# Interface edits in a nanobody designed against CopZ

The target is the copper chaperone CopZ from Veillonella.

Target sequence: MCKDCGCGEDNGVVTKVFTVPGMMCSNCKETVEDASLGLPGVLSAEVDLPEKTATVSFDPAKVSVETITTAIEKTGFEVASVADGVHKHSHGLMGTLKRLFK

Starting nanobody, numbered sequentially along the chain: QVQLVESGGGLVRPGGSLRLSCAASGSLDDLFFRGWYRQAPGKQRELVARINAYGYAIYADSVKGRFTISRDNAKNAVYLQMNSLKPEDTAVYYCNAARGIYSELDYWGQGTQVTVSS

This is the structural model for those sequences.
Amino acid sequence: MCKDCGCGEDNGVVTKVFTVPGMMCSNCKETVEDASLGLPGVLSAEVDLPEKTATVSFDPAKVSVETITTAIEKTGFEVASVADGVHKHSHGLMGTLKRLFK
Amino acid sequence: QVQLVESGGGLVRPGGSLRLSCAASGSLDDLFFRGWYRQAPGKQRELVARINAYGYAIYADSVKGRFTISRDNAKNAVYLQMNSLKPEDTAVYYCNAARGIYSELDYWGQGTQVTVSS
């Protein structure tokens, strides 16, 4: 039963949400996105400036949460926490339905 | 003007525990990171654990689940709880306090020896 839900089918991509409270402006957003995207294995990085988050999708065989955290912190911003991303079930029907019910 | 002093090192058997402490004299304003590094004979100094001003910590893969870094800002102190110690943990352990994770403004202690052996 669990095999049919696709829980393990997204093994090549992990999404994490990094809380970075010090980001204040669009330059901060660009800096954090660029630092994350500069790492081999990062597929996307999107900062939500009002929420002070960076959502990063990556290949866990090539890069780790610790490496991404370090890259962000080298820019001068501290990571306060890291959580699982909201798109963990993006292959599932639930992701499609959320788009339709906007 | 900032001095860091490590304590708590010593000789311990495999499987044992030690708690390292690092006390600071002087102001740690603008030093947002605290870290523990170690250097074994013939090897380069390596990061063991780092904790930022928000309390978010990262660890070397070799110590995850066994070591815990913590900080007490009121006492200007940082600690490393080391459990399930192994012979490969034998090293001099150094405390670090830094503004950023590159060394533009940072301070190091003189180190404390940890020896894990039968």
């Amino acid at each position: 039963m669990c095999k049919d839900c696709g829980c393990g089918e997204d093994n090549g991509v992990v999404t994490k949400v990094f809380t970075v409270p010090g980001m204040m402006c669009s330059n901060c957003k660009e800096t954090v996105e660029d630092a994350s995207l500069g790492l081999p294995g990062v597929l996307s990085a999107e900062v939500d400036l009002p929420e002070k988050t960076a959502t990063v999708s990556f290949d866990p065989a090539k890069v780790s949460v610790e490496t991404i955290t370090t890259a962000i912190e080298k820019t001068g911003f501290e990571v306060a926490s890291v959580a699982d991303g909201v798109h963990k079930h993006s292959h599932g029907l639930m992701g499609t339905l959320k788009r339709l019910f906007k | 003007q900032v001095q860091l002093v490590e304590s708590g090192g010593g000789l311990v058997r495999p499987g044992g525990s030690l708690r390292l402490s690092c006390a600071a004299s002087g102001s740690l304003d603008d030093l947002f990171f605290r870290g523990w590094y170690r250097q074994a004979p013939g090897k380069q100094r390596e990061l063991v654990a780092r904790i930022n001003a928000y309390g978010y910590a990262i660890y070397a893969d070799s110590v995850k689940g066994r070591f815990t870094i913590s900080r007490d800002n009121a006492k200007n102190a940082v600690y490393l709880q080391m459990n399930s110690l192994k012979p490969e943990d034998t090293a001099v352990y150094y405390c670090n306090a830094a503004r950023g994770i590159y060394s533009e403004l940072d301070y190091w202690g003189q180190g404390t020896q940890v020896t894990v052996s039968s």

Every structure and outcome described here reflects a computed view of the interface, not a laboratory measurement.

1. Computationally, the binder carrying F33→N and Y54→N binds far less favorably than the running best, which is the starting design. Binder F33, in CDR1, rests against target E73 and E78, while Y54, in CDR2, covers target P21, E78 and A80. Two small amides probably cannot replace the surface of two aromatic rings, but the variant has no reliable placement from which to read new contacts. Neither edit is kept.

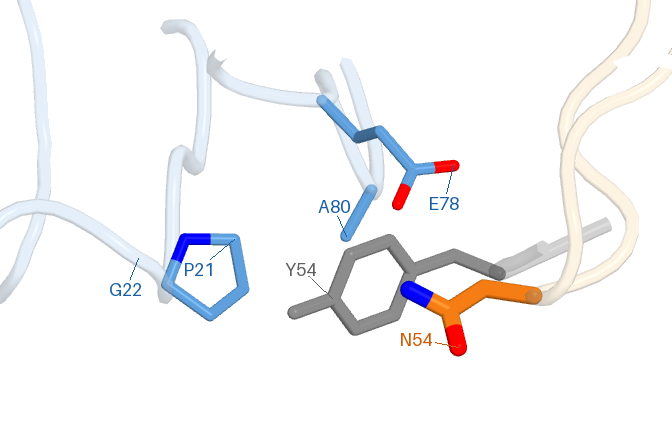
Y54→N near target P21, E78 and A80, overlaid on the earlier pose, with the old side chain gray, the new one orange and target residues blue. Each close-up shows one of several predicted models, with close polar atoms joined by dashes; the text goes by what most predictions agree on, which may be fewer bonds.

2. For binding to the target, F32→L, Y54→H and Y59→H together are predicted to be very harmful. Binder F32 and Y59 only graze target E78 and E66, respectively, so Y54 has the most packing to lose. A smaller, more polar histidine may cover target P21 and A80 poorly, although the new binding geometry is uncertain. The starting design stands.

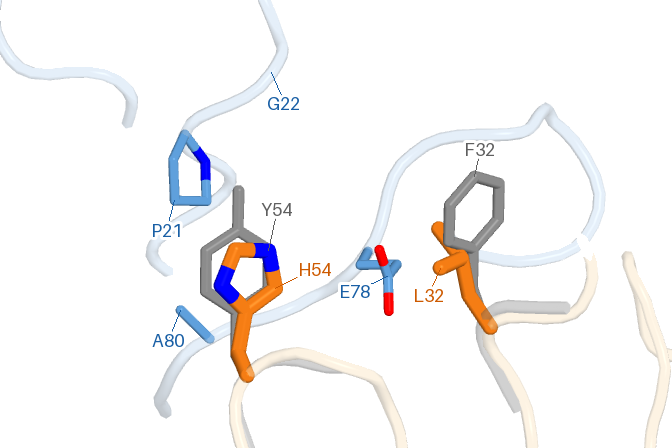
Y54→H and F32→L, overlaid on the earlier pose, with target P21, E78 and A80.

3. It seems from the modelling that the variant with F33→W and I101→M binds much less strongly than the running best. Binder I101, in CDR3, lies against the target helix at T70, E73 and K74, sharing E73 with binder F33. Both replacements are hydrophobic, yet no dependable complex emerges, which suggests that size and shape also matter here. Both edits are dropped.

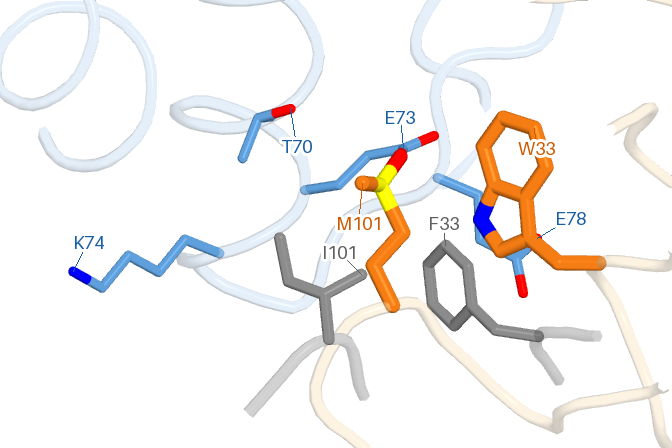
I101→M and F33→W beside target T70, E73, K74 and E78.

4. After F33→R and Y54→V, the binder is expected to bind far more loosely. The two rings that flank target E78 are again removed, and the binder cannot be placed with confidence. Arginine could in principle pair with target E73 or E78, but any such attraction apparently fails to offset the lost aromatic packing. The running best is unchanged.

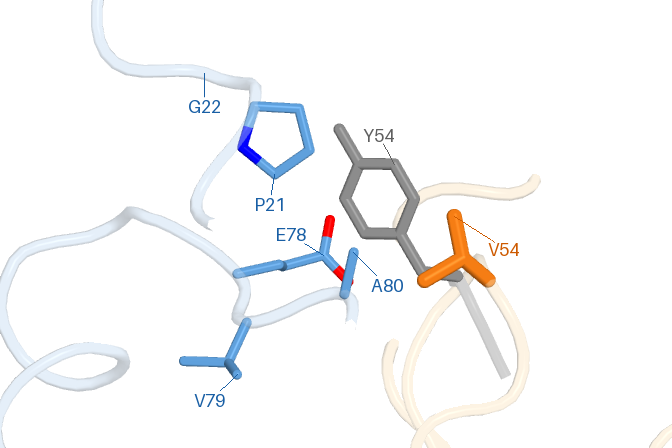
Y54→V, overlaid on the earlier pose, with target P21, E78, V79 and A80.

5. With F32→Y, F33→R and Y56→F, the predicted affinity for the target falls sharply. In the running best, binder Y56 in CDR2 spans target T69 on the helix and the stretch from V79 to V82. Phenylalanine keeps that ring and loses only the hydroxyl, whereas position 33 changes both shape and charge. Without a trustworthy pose, the loss cannot be divided among the edits, and all are discarded.

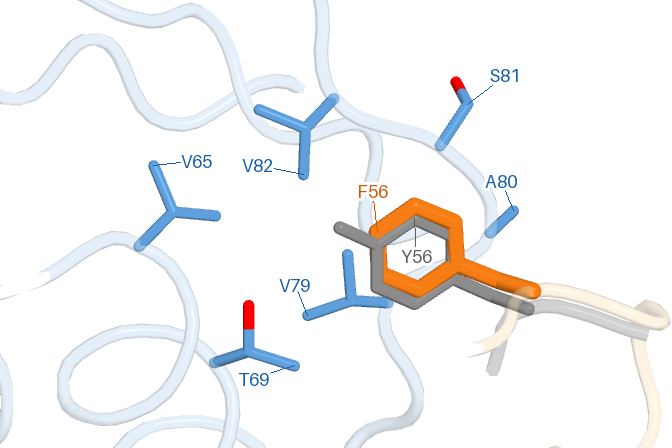
Y56→F among target V65, T69 and V79 through V82.

6. Carrying A53→G, Y56→K and Y102→D, the binder is predicted to attach much less firmly. Beforehand, the backbone of binder A53 hydrogen-bonds to target E78, and Y102 in CDR3 leans on target K74. The new contacts are unresolved. Aspartate is a reasonable partner for a lysine, so the likelier liabilities are the loss of the Y56 ring and a CDR2 loosened by glycine. The set is not retained.

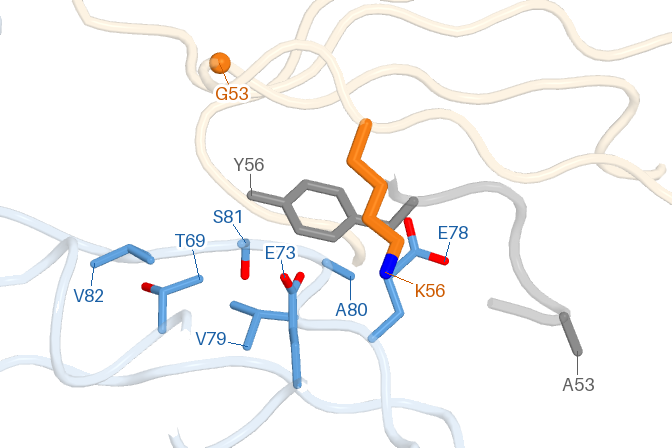
Y56→K and A53→G with target T69, E73 and E78 through V82.

7. The binder carrying F33→G, N52→Q and Y56→R compares very unfavorably with the running best in computed binding. Binder N52 hydrogen-bonds to target E73 and the backbone of V79 while touching E78. Glutamine's extra methylene could push the amide out of register, and the other edits remove two rings. No clear pose is available to test either explanation, and the variant is set aside.

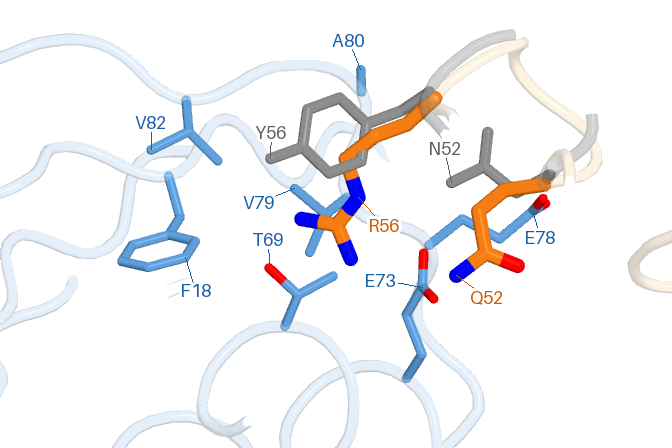
Y56→R and N52→Q, overlaid on the earlier pose, with target T69, E73, E78, V79 and V82.

8. For modelled binding, the pair F33→R and Y56→F is severely harmful. This is variant 5 without F32→Y, and it likewise finds no convincing position on the target, so the edit at 32 is not needed for the loss. Disturbed packing against target E73 and E78 is a plausible cause, but a role for the hydroxyl of binder Y56 cannot be excluded. Neither edit is adopted.

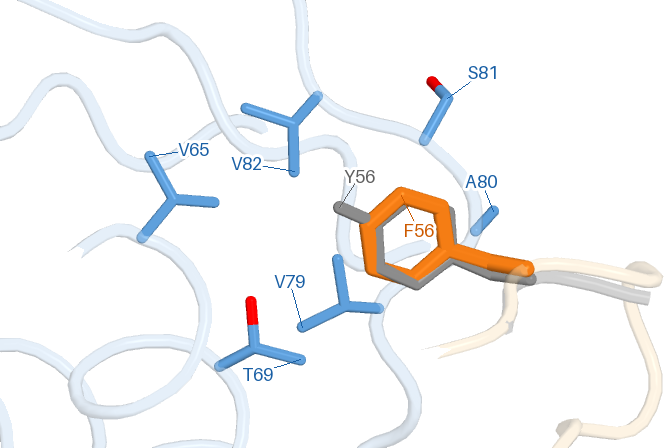
Y56→F beside target T69, V79, A80, S81 and V82.

9. The variant with Y56→W, I58→G and I101→V appears in the prediction to bind far less strongly than the running best. Binder I58 normally sits against target E66 and T69. Glycine removes that side chain, valine shortens another on the same target helix, and tryptophan may be too bulky for the site of binder Y56. These remain inferences because the new interface is undefined. The starting design is kept.

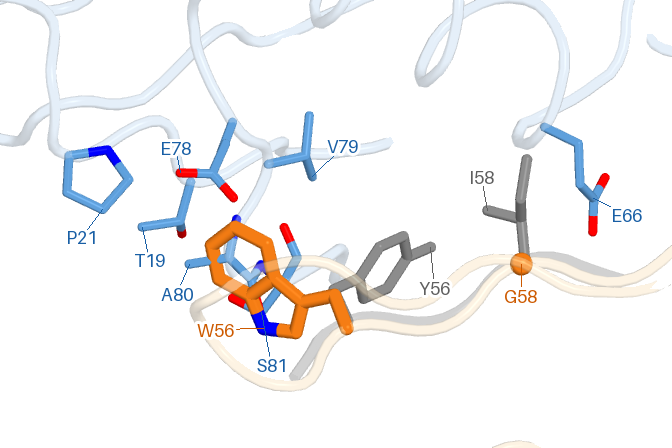
Y56→W and I58→G, overlaid on the earlier pose, with target P21, E66 and E78 through S81.

10. After F32→I and Y102→M, the binder is predicted to bind more tightly. Binder I32 packs against target E78, which F32 only brushed, while neighboring F33 gives up E78 and keeps E73. M102 contacts target K74 as the tyrosine did, and its flexible chain may fit well along the lysine's hydrocarbon stem. Either edit could account for the gain. Both are carried forward in the new running best.

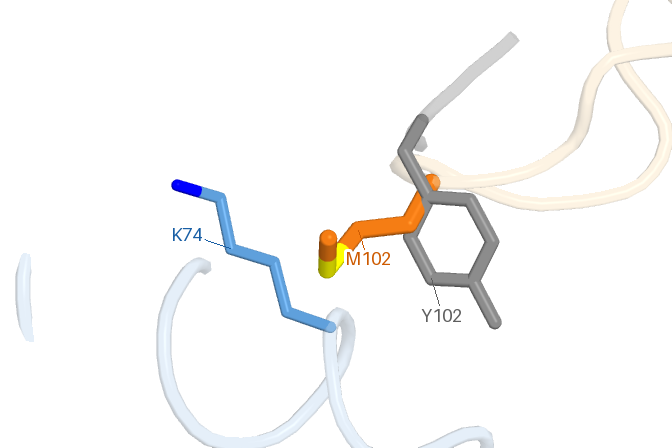
Y102→M beside target K74.

11. With F33→H, I58→H and M102→E, computed affinity drops steeply. All three binder positions touch the target helix in the running best: F33 at E73, I58 at E66 and T69, and M102 at K74. Glutamate could complement K74, so suspicion falls more on the polar imidazoles that replace nonpolar side chains, though no credible pose supports this. Variant 10 remains the running best.

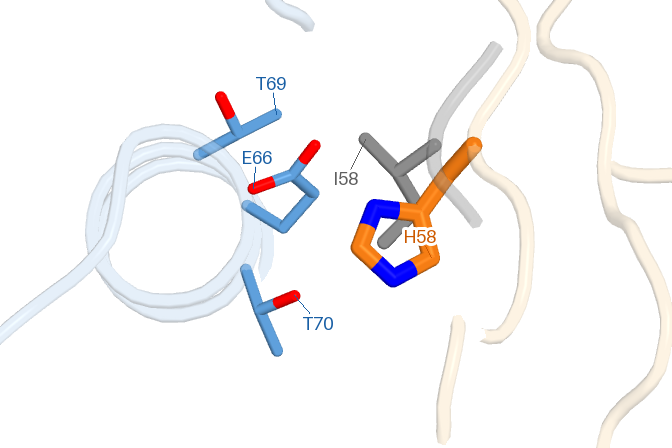
I58→H with target E66, T69 and T70.

12. Carrying I58→N and Y59→K, the binder is expected to hold the target far less firmly. Binder I58 covers target E66 and T69, whereas Y59 only skims E66. Placing a lysine near that glutamate might look attractive, but the variant's orientation becomes uncertain. The loss of nonpolar packing at 58 is a reasonable explanation, although it is not tested alone. Both edits are rejected.

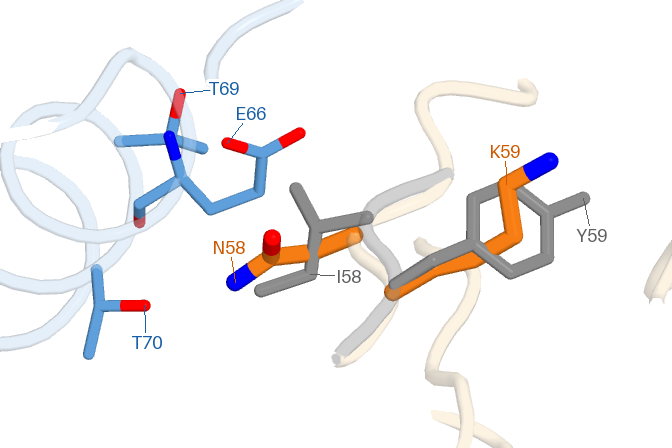
I58→N and Y59→K, overlaid on the earlier pose, with target E66, T69 and T70.

13. The variant with R50→N, Y56→K and I58→V seems, as modelled, to bind much more weakly than the running best. Binder R50 forms a salt bridge with target E73 and a hydrogen bond to T70. Asparagine lacks the charge and probably the reach for this role, while the other edits remove a ring and trim a side chain next to target T69. No reliable complex results, and nothing is carried forward.

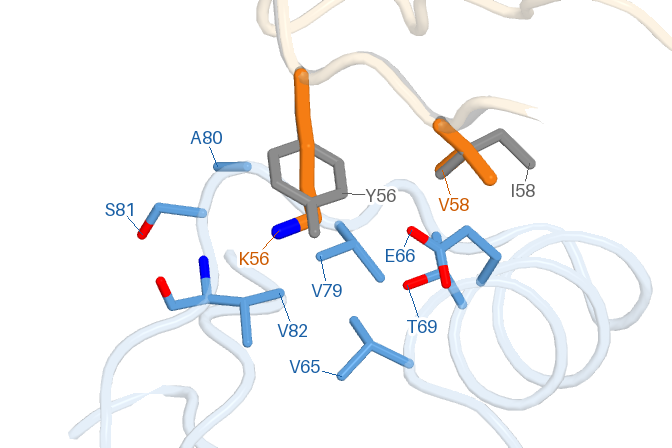
Y56→K and I58→V, overlaid on the earlier pose, with target E66, T69 and V79 through V82.

14. Together, I32→Y, F33→R and I101→G are highly detrimental to predicted binding. In the running best, binder I32 meets target E78, F33 meets E73, and I101 meets E73 and K74. The edits at 33 and 101 would strip nonpolar packing from around E73, which may explain why the variant has no well-defined pose. The running best stays as it is.

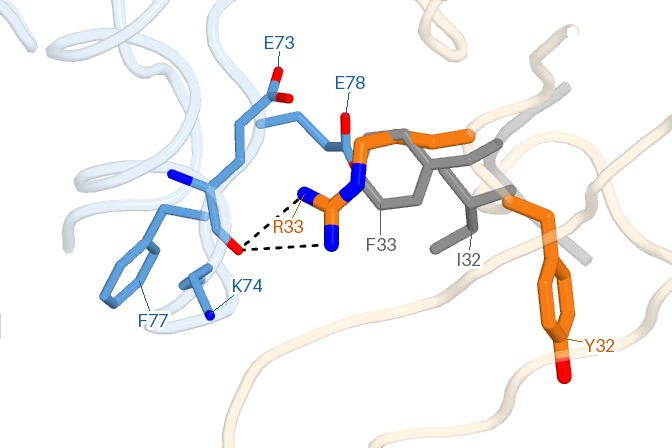
F33→R and I32→Y with target E73, K74, F77 and E78.

15. Computationally, the binder carrying A53→R, Y54→F and I101→H binds far less strongly than the running best. Binder A53 lies close enough to target E78 for a backbone hydrogen bond, so arginine may crowd the site despite its complementary charge. The missing Y54 hydroxyl, or a polar ring against target E73 and K74, could also contribute. The geometry is too uncertain to distinguish these possibilities, and the edits are dropped.

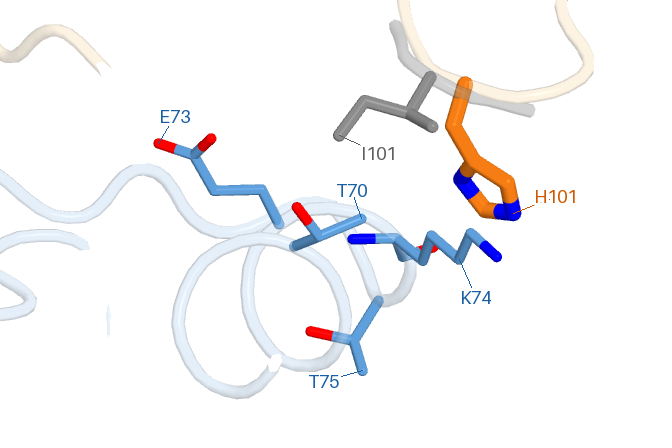
I101→H, overlaid on the earlier pose, with target T70, E73, K74 and T75.

16. After L28→S, F33→R and G100→A, the binder is predicted to bind much more loosely. Binder positions 28 and 100 make no persistent target contact before or after. R33 makes none either, so the phenylalanine's packing on target E73 is lost without a salt bridge in return. Binder I101 also trades target K74 for E78. This points toward position 33, although the other edits could alter loop shape. Variant 10 is retained.

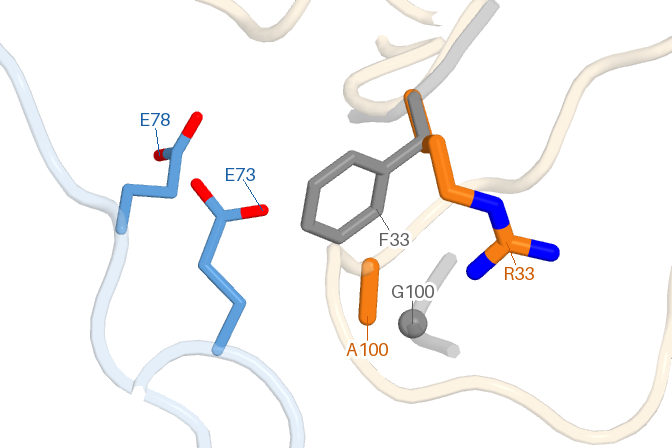
F33→R and G100→A with target E73 and E78.

17. With I32→F, A53→S and M102→D, the predicted affinity rises. Binder S53 keeps the backbone hydrogen bond to target E78 and adds one through its hydroxyl. D102 replaces packing against target K74 with a salt bridge. The restored F32 has only a glancing contact with E78, while F33 regains its packing there. The added polar pairings plausibly explain the gain, though no edit is isolated, and they suggest that aspartate was not the problem in variant 6. This variant becomes the running best.

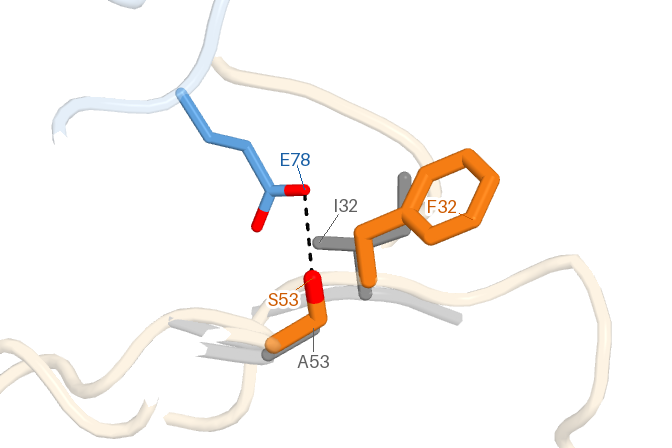
A53→S and I32→F beside target E78.

18. Carrying Y56→R, I58→Q and Y59→P, the binder is expected to attach far less firmly. Binder R56 still touches target V79 and V82 but loses T69, A80 and S81. Q58 exchanges packing on target E66 and T69 for a hydrogen bond to the E66 backbone, and P59 has no lasting contact. Elsewhere, binder F32 settles against target E78, but R50 loses its bonds to T70 and E73, and framework K64 no longer packs against E66. The edits thus seem to disturb neighboring anchors as well, and they are not kept.

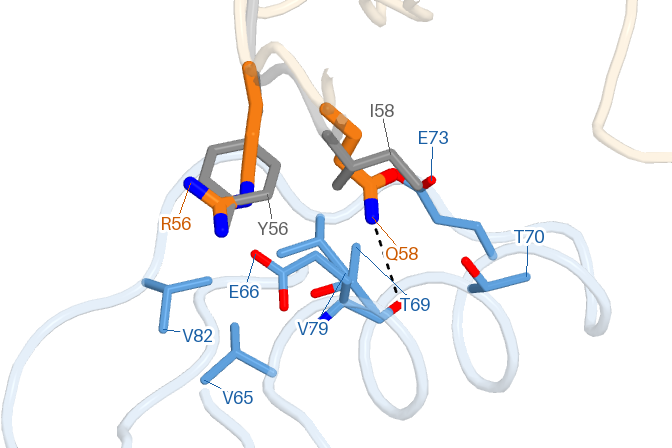
Y56→R and I58→Q with target E66, T69, T70, E73, V79 and V82.

The best design overall is variant 17. It differs from the start only by A53→S and Y102→D, has a confidently modelled interface, and is predicted to bind far better than the starting nanobody.

Final sequence: QVQLVESGGGLVRPGGSLRLSCAASGSLDDLFFRGWYRQAPGKQRELVARINSYGYAIYADSVKGRFTISRDNAKNAVYLQMNSLKPEDTAVYYCNAARGIDSELDYWGQGTQVTVSS

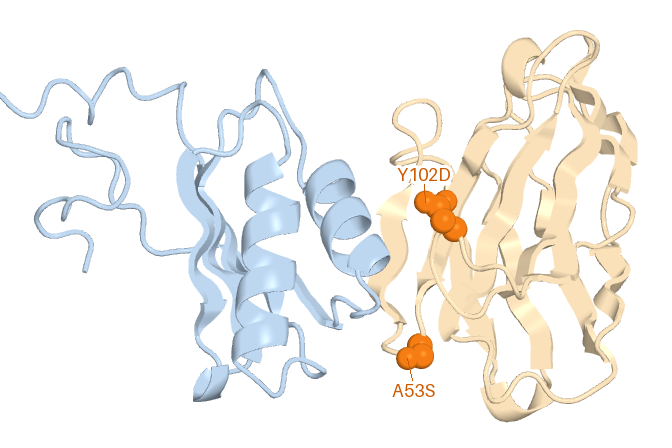
The final complex, with the target pale blue, the binder pale orange and the side chains changed by A53→S and Y102→D as orange spheres.

The predictions favor a binder that packs against both the CopZ helix from E66 to K74 and the adjoining segment from E78 to V82. Aromatic side chains supply much of this surface: binder F33 on target E73 and E78, Y54 on P21, E78 and A80, and Y56 between T69 and V79 through V82. Branched nonpolar side chains, binder I58 and I101, cover the helix. Every variant that alters any of these five positions fares far worse, even with conservative replacements, although each such edit comes with others and none is individually proven essential.

Around this core, the predictions favor well-placed polar partners. Binder R50 pairs with target E73, K64 with E66, and D102 with K74. The short amide of binder N52 links target E73 to the V79 backbone, and the small hydroxyl side chain of S53 reaches E78. Binder positions 32 and 102 allow some variety, with phenylalanine or isoleucine at the former and tyrosine, methionine or aspartate at the latter. The main thing to avoid is trading fitted rings or isoleucines for glycine, polar or charged residues. In particular, the target's glutamates do not justify adding arginine or lysine at the expense of packing, since the favored designs add polar bonds while leaving the core side chains in place.